# Mutating a minibinder against a nuclear transport factor 2 family protein

The target is a nuclear transport factor 2 family protein from Comamonadaceae.

Target sequence: MKLNHPSSGRRPLRAAFIAGLMALTAGLSLPAAAQTPPEQVFQQYLAAVKAHDKAAVEALIAEDVERSDFPACRPEMSNKQCLSLYIDATVLSQAGEIRVLRTQVQGDTVHATLELRSELTRRAGVERARGTDEVRVRQGRIAAFRFVPDFADEPTRRFFGSLGIGPGAH

Starting binder: PRPLTPRQREILLPFFRDVARPLFRQAREEGDPRAEERSLESIARLMLRQGFSREEVAEFFPEFLREQ

All structures and binding effects here are model predictions, and experiments might show something different.

## The start of helix 1

What does Arg7Ala do to the starting design, our first incumbent? The binder's Arg7, on helix 1, only grazes the target's Arg123, Ala124 and Gly125.

Prediction: The mutation is expected to be harmful. Ala7 makes no lasting contact, the binder shifts, and its Ile11 and Pro22 lose packing against the target. Arginine may help position the helix despite its light touch.

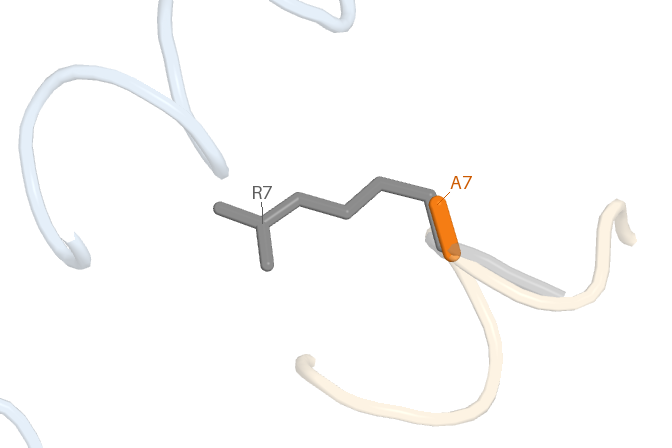
Arg7Ala, with the old binder laid onto the new pose, the old side chain gray and the new one orange; target residues, blue in other close-ups, are too distant to draw. The close-ups each come from a single predicted structure, whose polar contacts are dashed; the discussion ignores those that don't recur across predictions.

How do Ile11Met and Arg49Lys fare together? Ile11 rests against the target's Ala124, while Arg49, on helix 2, brushes the target's Pro71.

Prediction: The predicted effect is strongly negative. The binder has no reliable placement, and neither mutation can be singled out.

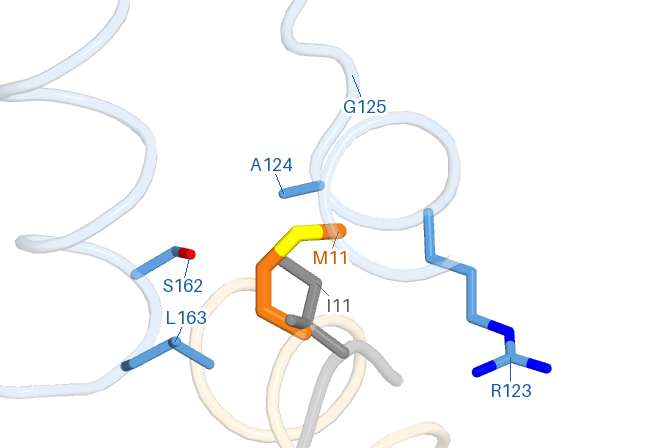
Ile11Met, overlaid on the incumbent's pose near target Arg123, Ala124 and Leu163.

What about Arg7Phe, which puts a ring where arginine skims target residues Arg123 to Gly125?

Prediction: This design is expected to be a much weaker binder. The pose moves and Phe7 finds no steady partner, suggesting that hydrophobic bulk cannot replace a flexible, charged side chain here.

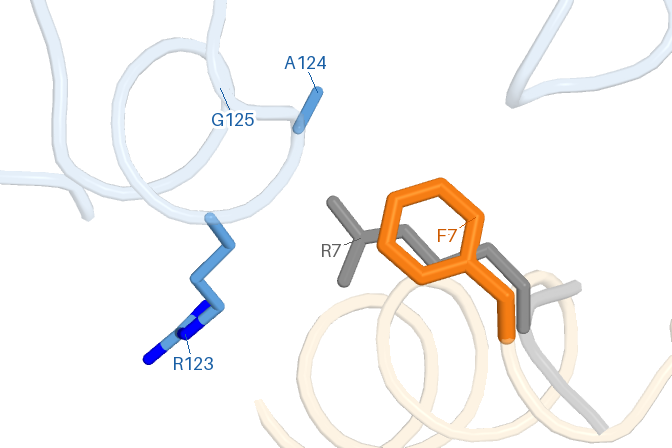
Arg7Phe beside target Arg123, Ala124 and Gly125.

What happens with Arg7Trp plus Arg38Asp? Arg7 lies lightly against that same stretch, while Arg38, on helix 2, packs and forms a salt bridge with target Glu76, close to the like charge of target Arg74.

Prediction: The pair is predicted to be very harmful, and no dependable pose emerges. Aspartate might repel Glu76, but the aromatic ring at position 7 could also be responsible.

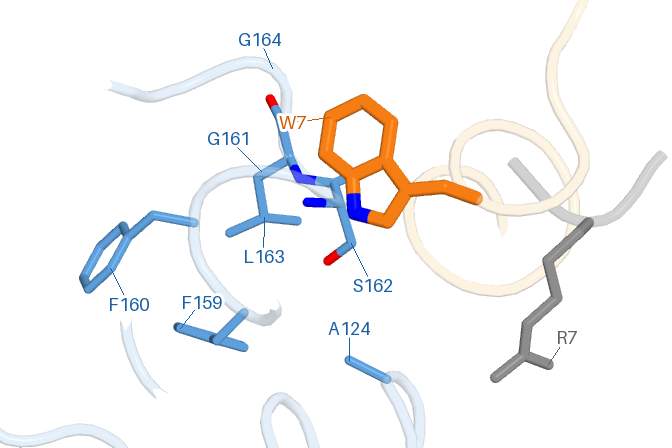
Arg7Trp, overlaid on the incumbent's pose near target Ala124 and Phe159 through Gly164.

## Polar side chains along helix 1

How does the binder respond to Glu30His? Its Glu30 forms a salt bridge with the target's Arg74.

Prediction: A much weaker binder is expected, with no clear docking position. Histidine is shorter and mostly neutral, so it probably cannot hold the arginine as a carboxylate does.

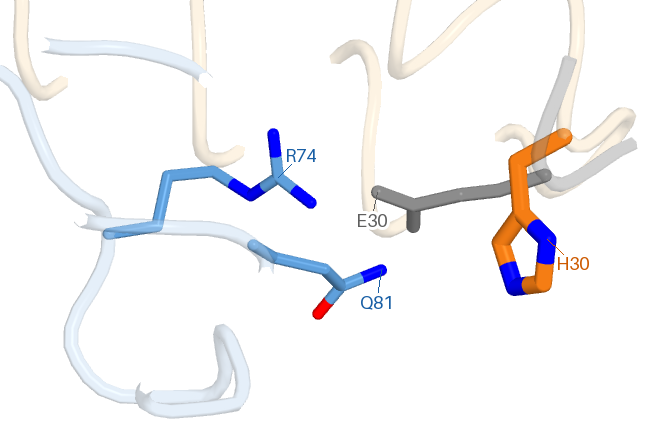
Glu30His, overlaid on the incumbent's pose near target Arg74 and Gln81.

What follows from Arg25Met? The binder's Arg25 has mixed surroundings on the target, pairing with Asp88 but sitting near the positive Lys54.

Prediction: The predicted effect is large and negative. The binder's placement becomes uncertain, so any relief from charge repulsion seems too small to make up for losing arginine.

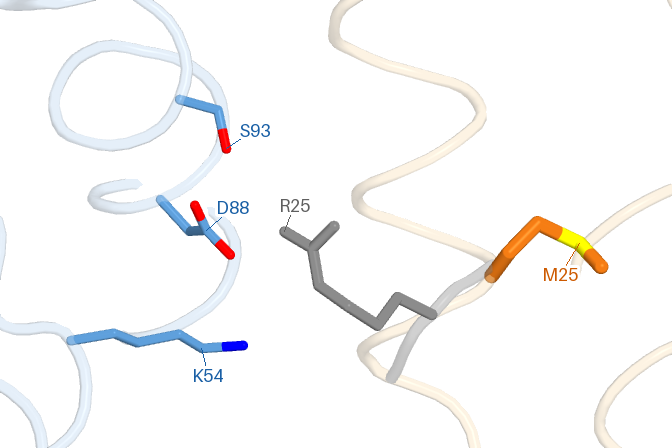
Arg25Met, overlaid on the incumbent's pose near target Lys54, Asp88 and Ser93.

And Arg7Tyr with Arg25Asp? These replace the arginine grazing target Arg123 to Gly125 and the one between target Lys54 and Asp88.

Prediction: Together they are predicted to be very harmful. There is no trustworthy pose to inspect, and since both positions have already suffered from single mutations, either could contribute.

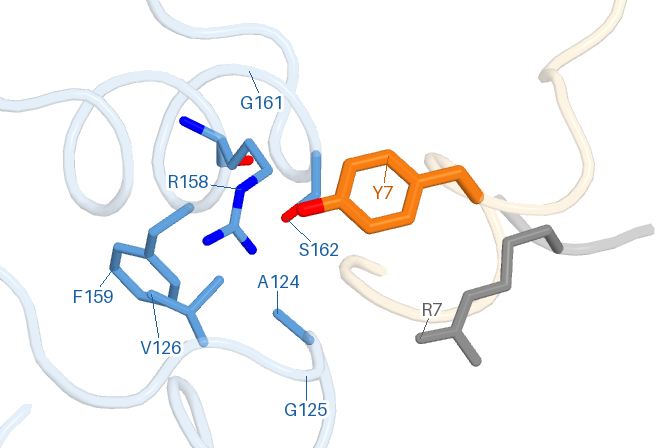
Arg7Tyr, overlaid on the incumbent's pose near target Ala124, Gly125, Arg158 and Phe159.

What does Gln26Met change? The binder's Gln26 makes only glancing contact with the target's Met77, Gln81 and Leu85.

Prediction: This design is expected to be a much stronger binder, and it becomes the incumbent. Met26 packs against Met77 and Leu85, whose greasy surface probably suits a flexible nonpolar chain better than an amide. The salt bridge from binder Arg25 to target Asp88 disappears, so that bridge alone cannot explain the sensitivity of position 25.

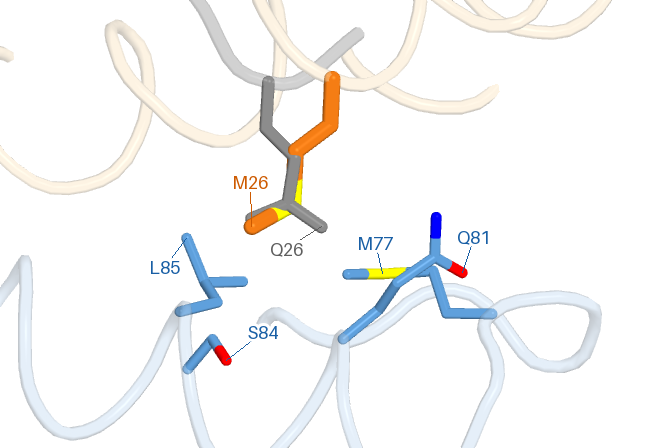
Gln26Met among target Met77, Gln81, Ser84 and Leu85.

## The target loop from Pro71 to Pro75

With Met26 carried forward, what do Glu30Tyr and Ala35Ser do? Glu30 pairs with the target's Arg74, which Ala35 on helix 2 just reaches.

Prediction: The predicted effect is strongly negative, leaving no settled pose. Losing the salt bridge would fit the Glu30His result, although serine's share is unknown.

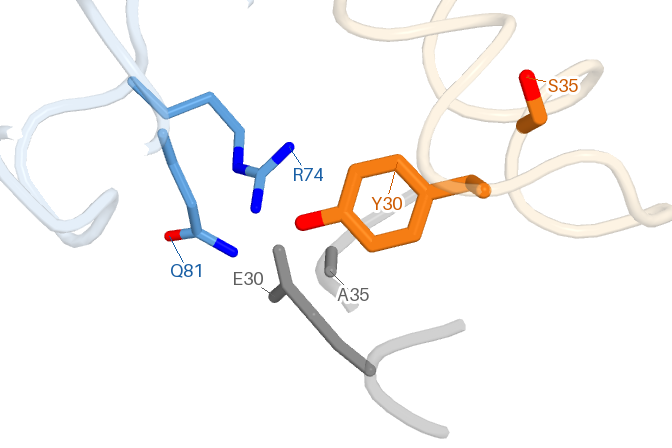
Glu30Tyr and Ala35Ser, overlaid on the incumbent's pose near target Arg74 and Gln81.

How does Ser42Phe play out on helix 2? The small Ser42 hydrogen-bonds to the backbone of target Ala72.

Prediction: It is predicted to be very harmful. Phe42 spreads over the target from Ala72 to Pro75 but cannot make serine's hydrogen bond. Binder Val19 and Arg38 also lose their packing with target Phe70 and Glu76, respectively, so the ring may disturb the wider fit.

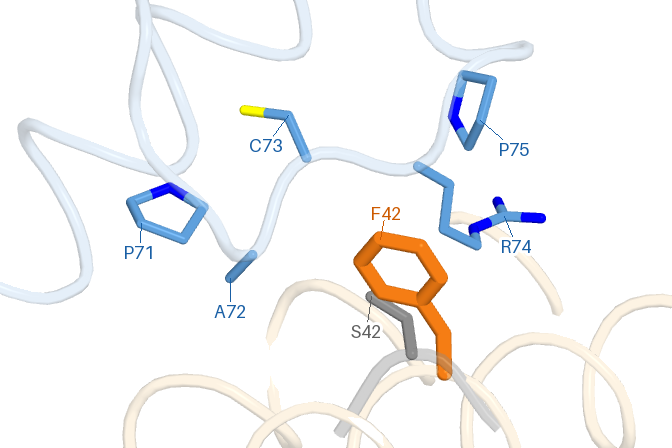
Ser42Phe against the target loop from Pro71 to Pro75.

What if Ser42Phe comes with Leu46Ala? Ser42 bonds to the target's Ala72 backbone, and Leu46, a turn along the helix, leans on target Pro71 and Ala72.

Prediction: Expect a much weaker binder than the incumbent. Phe42 covers the loop as before, Ala46 has no stable contact, and binder Arg38 again loses its packing with target Glu76. Trimming the leucine appears to give up contact without rescuing the ring.

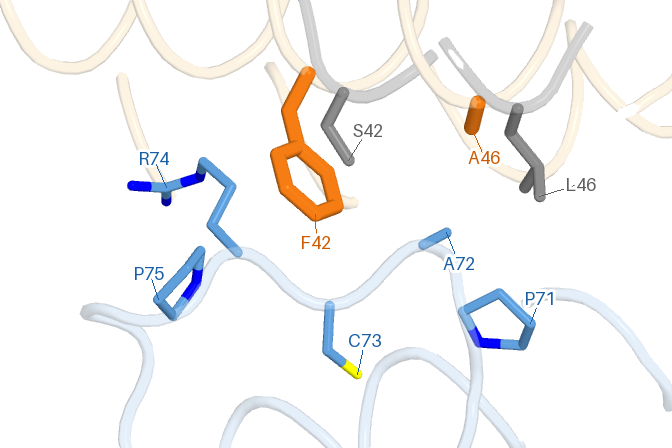
Ser42Phe and Leu46Ala beside target Pro71 through Pro75.

## Across the two helices

What comes of Asp18Val with Met26Tyr? In the incumbent, Asp18 on helix 1 hydrogen-bonds to target Gln94, and Met26 lies against target Met77 and Leu85.

Prediction: A large negative effect is predicted. Val18 packs against Gln94 without the hydrogen bond, while Tyr26 turns to target Lys54 and hydrogen-bonds to target Glu58. Binder Phe15 gains contact with target Leu163, but binder Arg7 and Ile11 lose their hold on target Arg123, as binder Val19 does on target Ala89. Either mutation might be unseating helix 1.

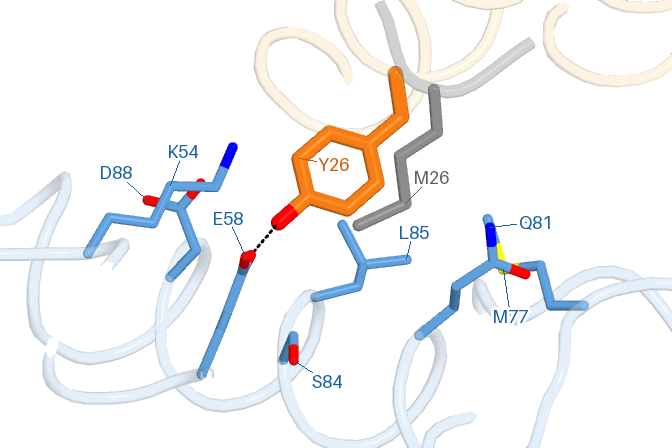
Met26Tyr with target Lys54, Glu58, Met77 and Leu85 among its neighbours.

How about Arg25Glu plus Leu46Ala? Arg25 sits near the target's positive Lys54, and Leu46 covers target Pro71 and Ala72.

Prediction: This combination is predicted to be very harmful, with no convincing pose. Glutamate could attract Lys54 yet repel target Asp88, and its effect cannot be separated from the loss of leucine.

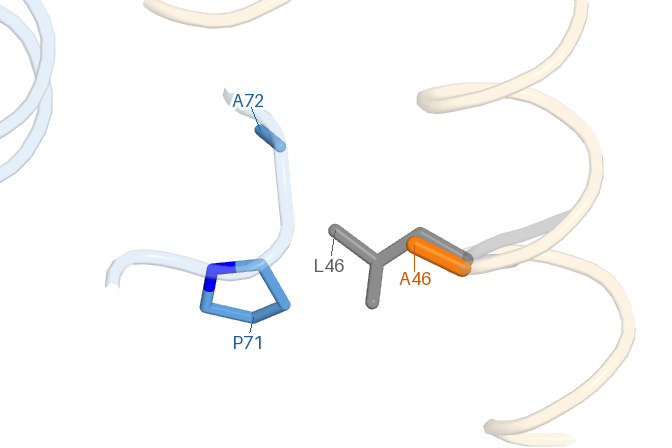
Leu46Ala, overlaid on the incumbent's pose near target Pro71 and Ala72.

What do Glu10Ser and Ala27Gly do to helix 1? Glu10 brushes target Arg123, and Ala27 only just meets target Arg74.

Prediction: The design is expected to be a far weaker binder and cannot be placed reliably. Such faint contacts explain little, though glycine may destabilize the helix.

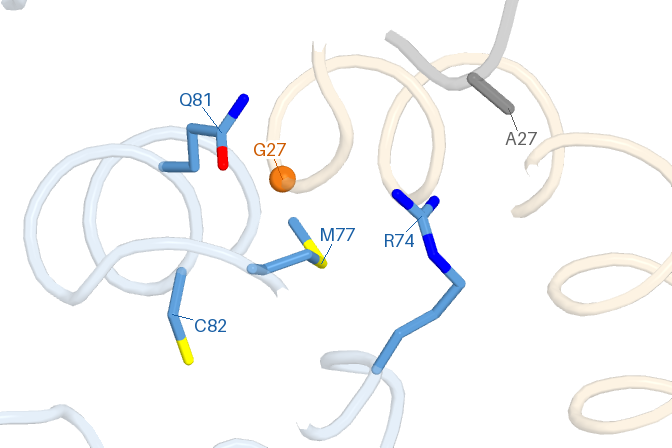
Ala27Gly, overlaid on the incumbent's pose near target Arg74, Met77, Gln81 and Cys82.

And Ala27Met alone, which lengthens the small side chain next to target Arg74?

Prediction: Its predicted effect is strongly negative. The binder docks differently, with Met27 grazing target Ile165. The original arrangement may lack room for methionine.

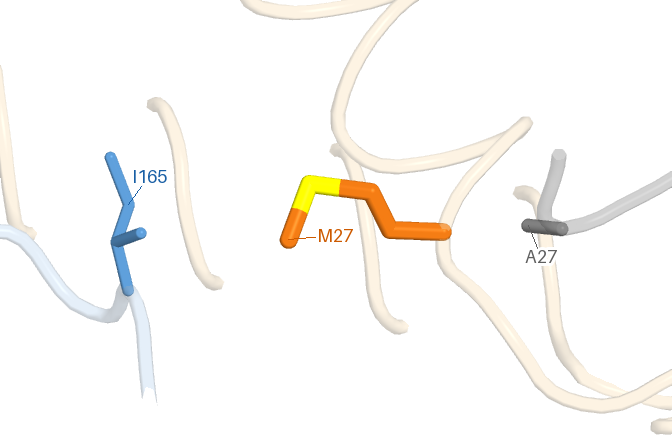
Ala27Met near target Ile165, with the old binder laid onto the new pose.

What happens with Gln50Lys? Gln50, on helix 2, lightly touches the target's Leu163, Gly164 and Ile165.

Prediction: The mutation is predicted to be very harmful, and the pose becomes uncertain. A positive charge may be poorly accommodated beside this largely nonpolar stretch.

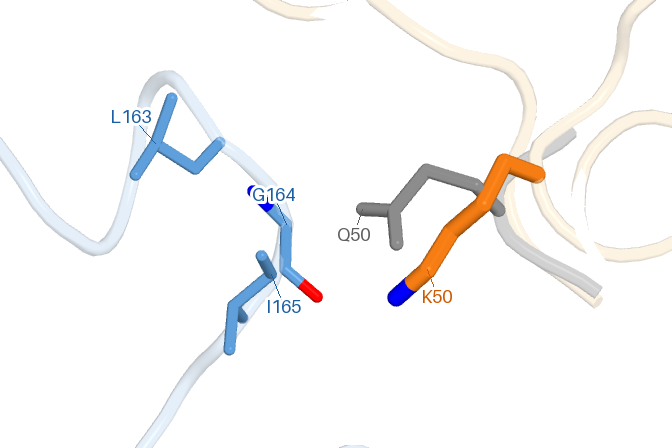
Gln50Lys, overlaid on the incumbent's pose near target Leu163, Gly164 and Ile165.

## Around the target's Leu85 and Ala89

How do Pro22Leu and Ser42Phe behave together? Pro22, within helix 1, packs against target Leu85 and Asp88, while Ser42 bonds to the backbone of target Ala72.

Prediction: The pair is predicted to be helpful, and both mutations join Met26 in the new incumbent. Leu22 keeps proline's partners and adds target Ala89, and Phe42 lies across target Ala72, Cys73 and Arg74. Binder Val19 loses packing with target Phe70 and Ala89, as does binder Leu23 with target Met77.

Ser42Phe alone is predicted to harm the same incumbent badly, so Pro22Leu makes the difference in this background. Leucine probably offers more nonpolar surface and a more regular helix, though it is never tried without Phe42.

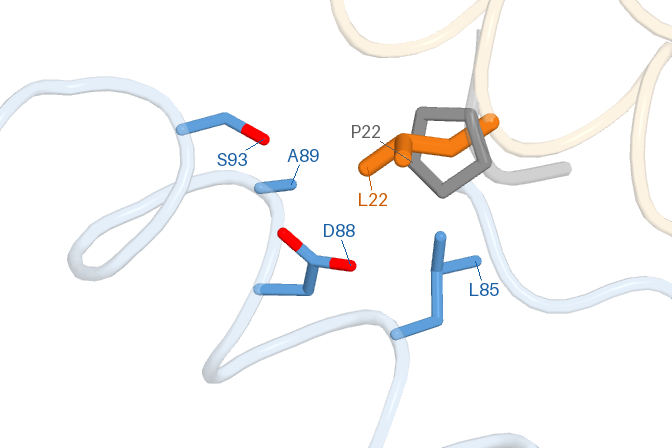
Pro22Leu beside target Leu85, Asp88, Ala89 and Ser93.

What does Val19Phe do in this setting? Val19, on helix 1, now only skims the target's Ala72 and Ala89.

Prediction: A much weaker binder is expected. Phe19 packs against both residues and target Leu85, and binder Ser39 gains a hydrogen bond to target Arg74. However, binder Phe15, Met26 and Leu46 lose packing with target Thr90, Gln81 and Pro71, respectively. The ring may act as a wedge that loosens its neighbours.

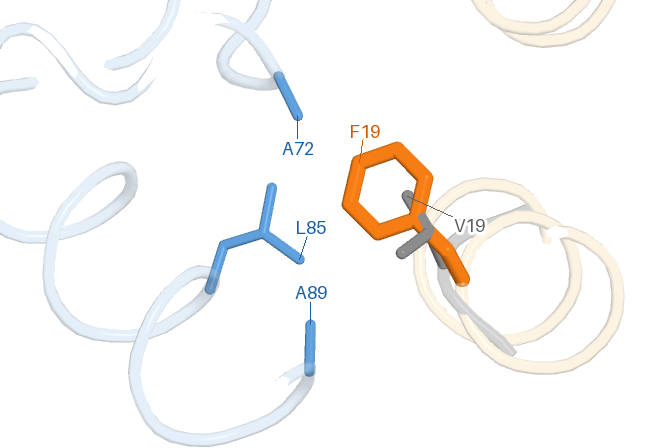
Val19Phe among target Ala72, Leu85 and Ala89.

## The whole interface

The best design carries Pro22Leu, Gln26Met and Ser42Phe. Its interface is modelled with confidence, and it is expected to be a much stronger binder than the starting design.

Final binder: PRPLTPRQREILLPFFRDVARLLFRMAREEGDPRAEERSLEFIARLMLRQGFSREEVAEFFPEFLREQ

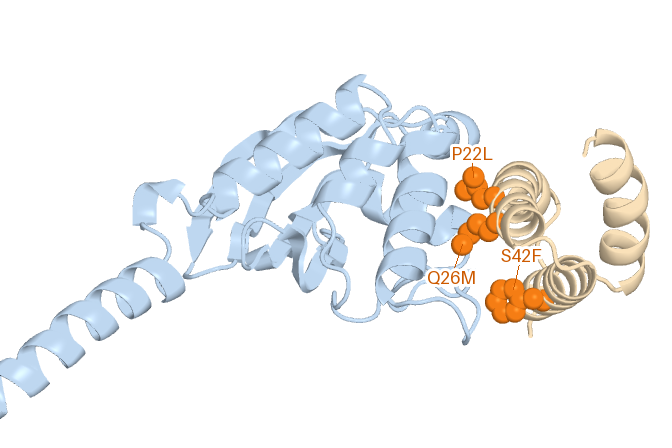
The final complex, with the target pale blue, the binder pale orange and the side chains changed by Pro22Leu, Gln26Met and Ser42Phe as orange spheres.

Against this target, the predictions favor a nonpolar face along helix 1. Binder Met26 meets target Met77 and Gln81, and binder Leu22 covers target Leu85, Asp88 and Ala89. Binder Phe15 sits among target Phe70, Ala89, Thr90 and Leu120, while binder Ile11, Leu12 and Pro14 extend the face to the patch formed by target Arg123, Ala124 and Leu163. On helix 2, Leu46 and Phe42 cover the target loop from Pro71 to Arg74, with Phe42 favored only in the company of Leu22.

Around that face, the predictions favor keeping the binder's polar partners: an acidic Glu30 for target Arg74, Asp18 for target Gln94, and the hydrogen-bonding Arg7 and Gln50 for the backbones of target Arg123 and Leu163. They also favor keeping binder Arg25, although its contacts do not explain why.

They disfavor alanine or aromatic rings at binder position 7, phenylalanine at 19, methionine in place of the small Ala27, loss of the acid at 30 and lysine at 50. Extra packing at one position is worth judging by what happens to the rest of the interface.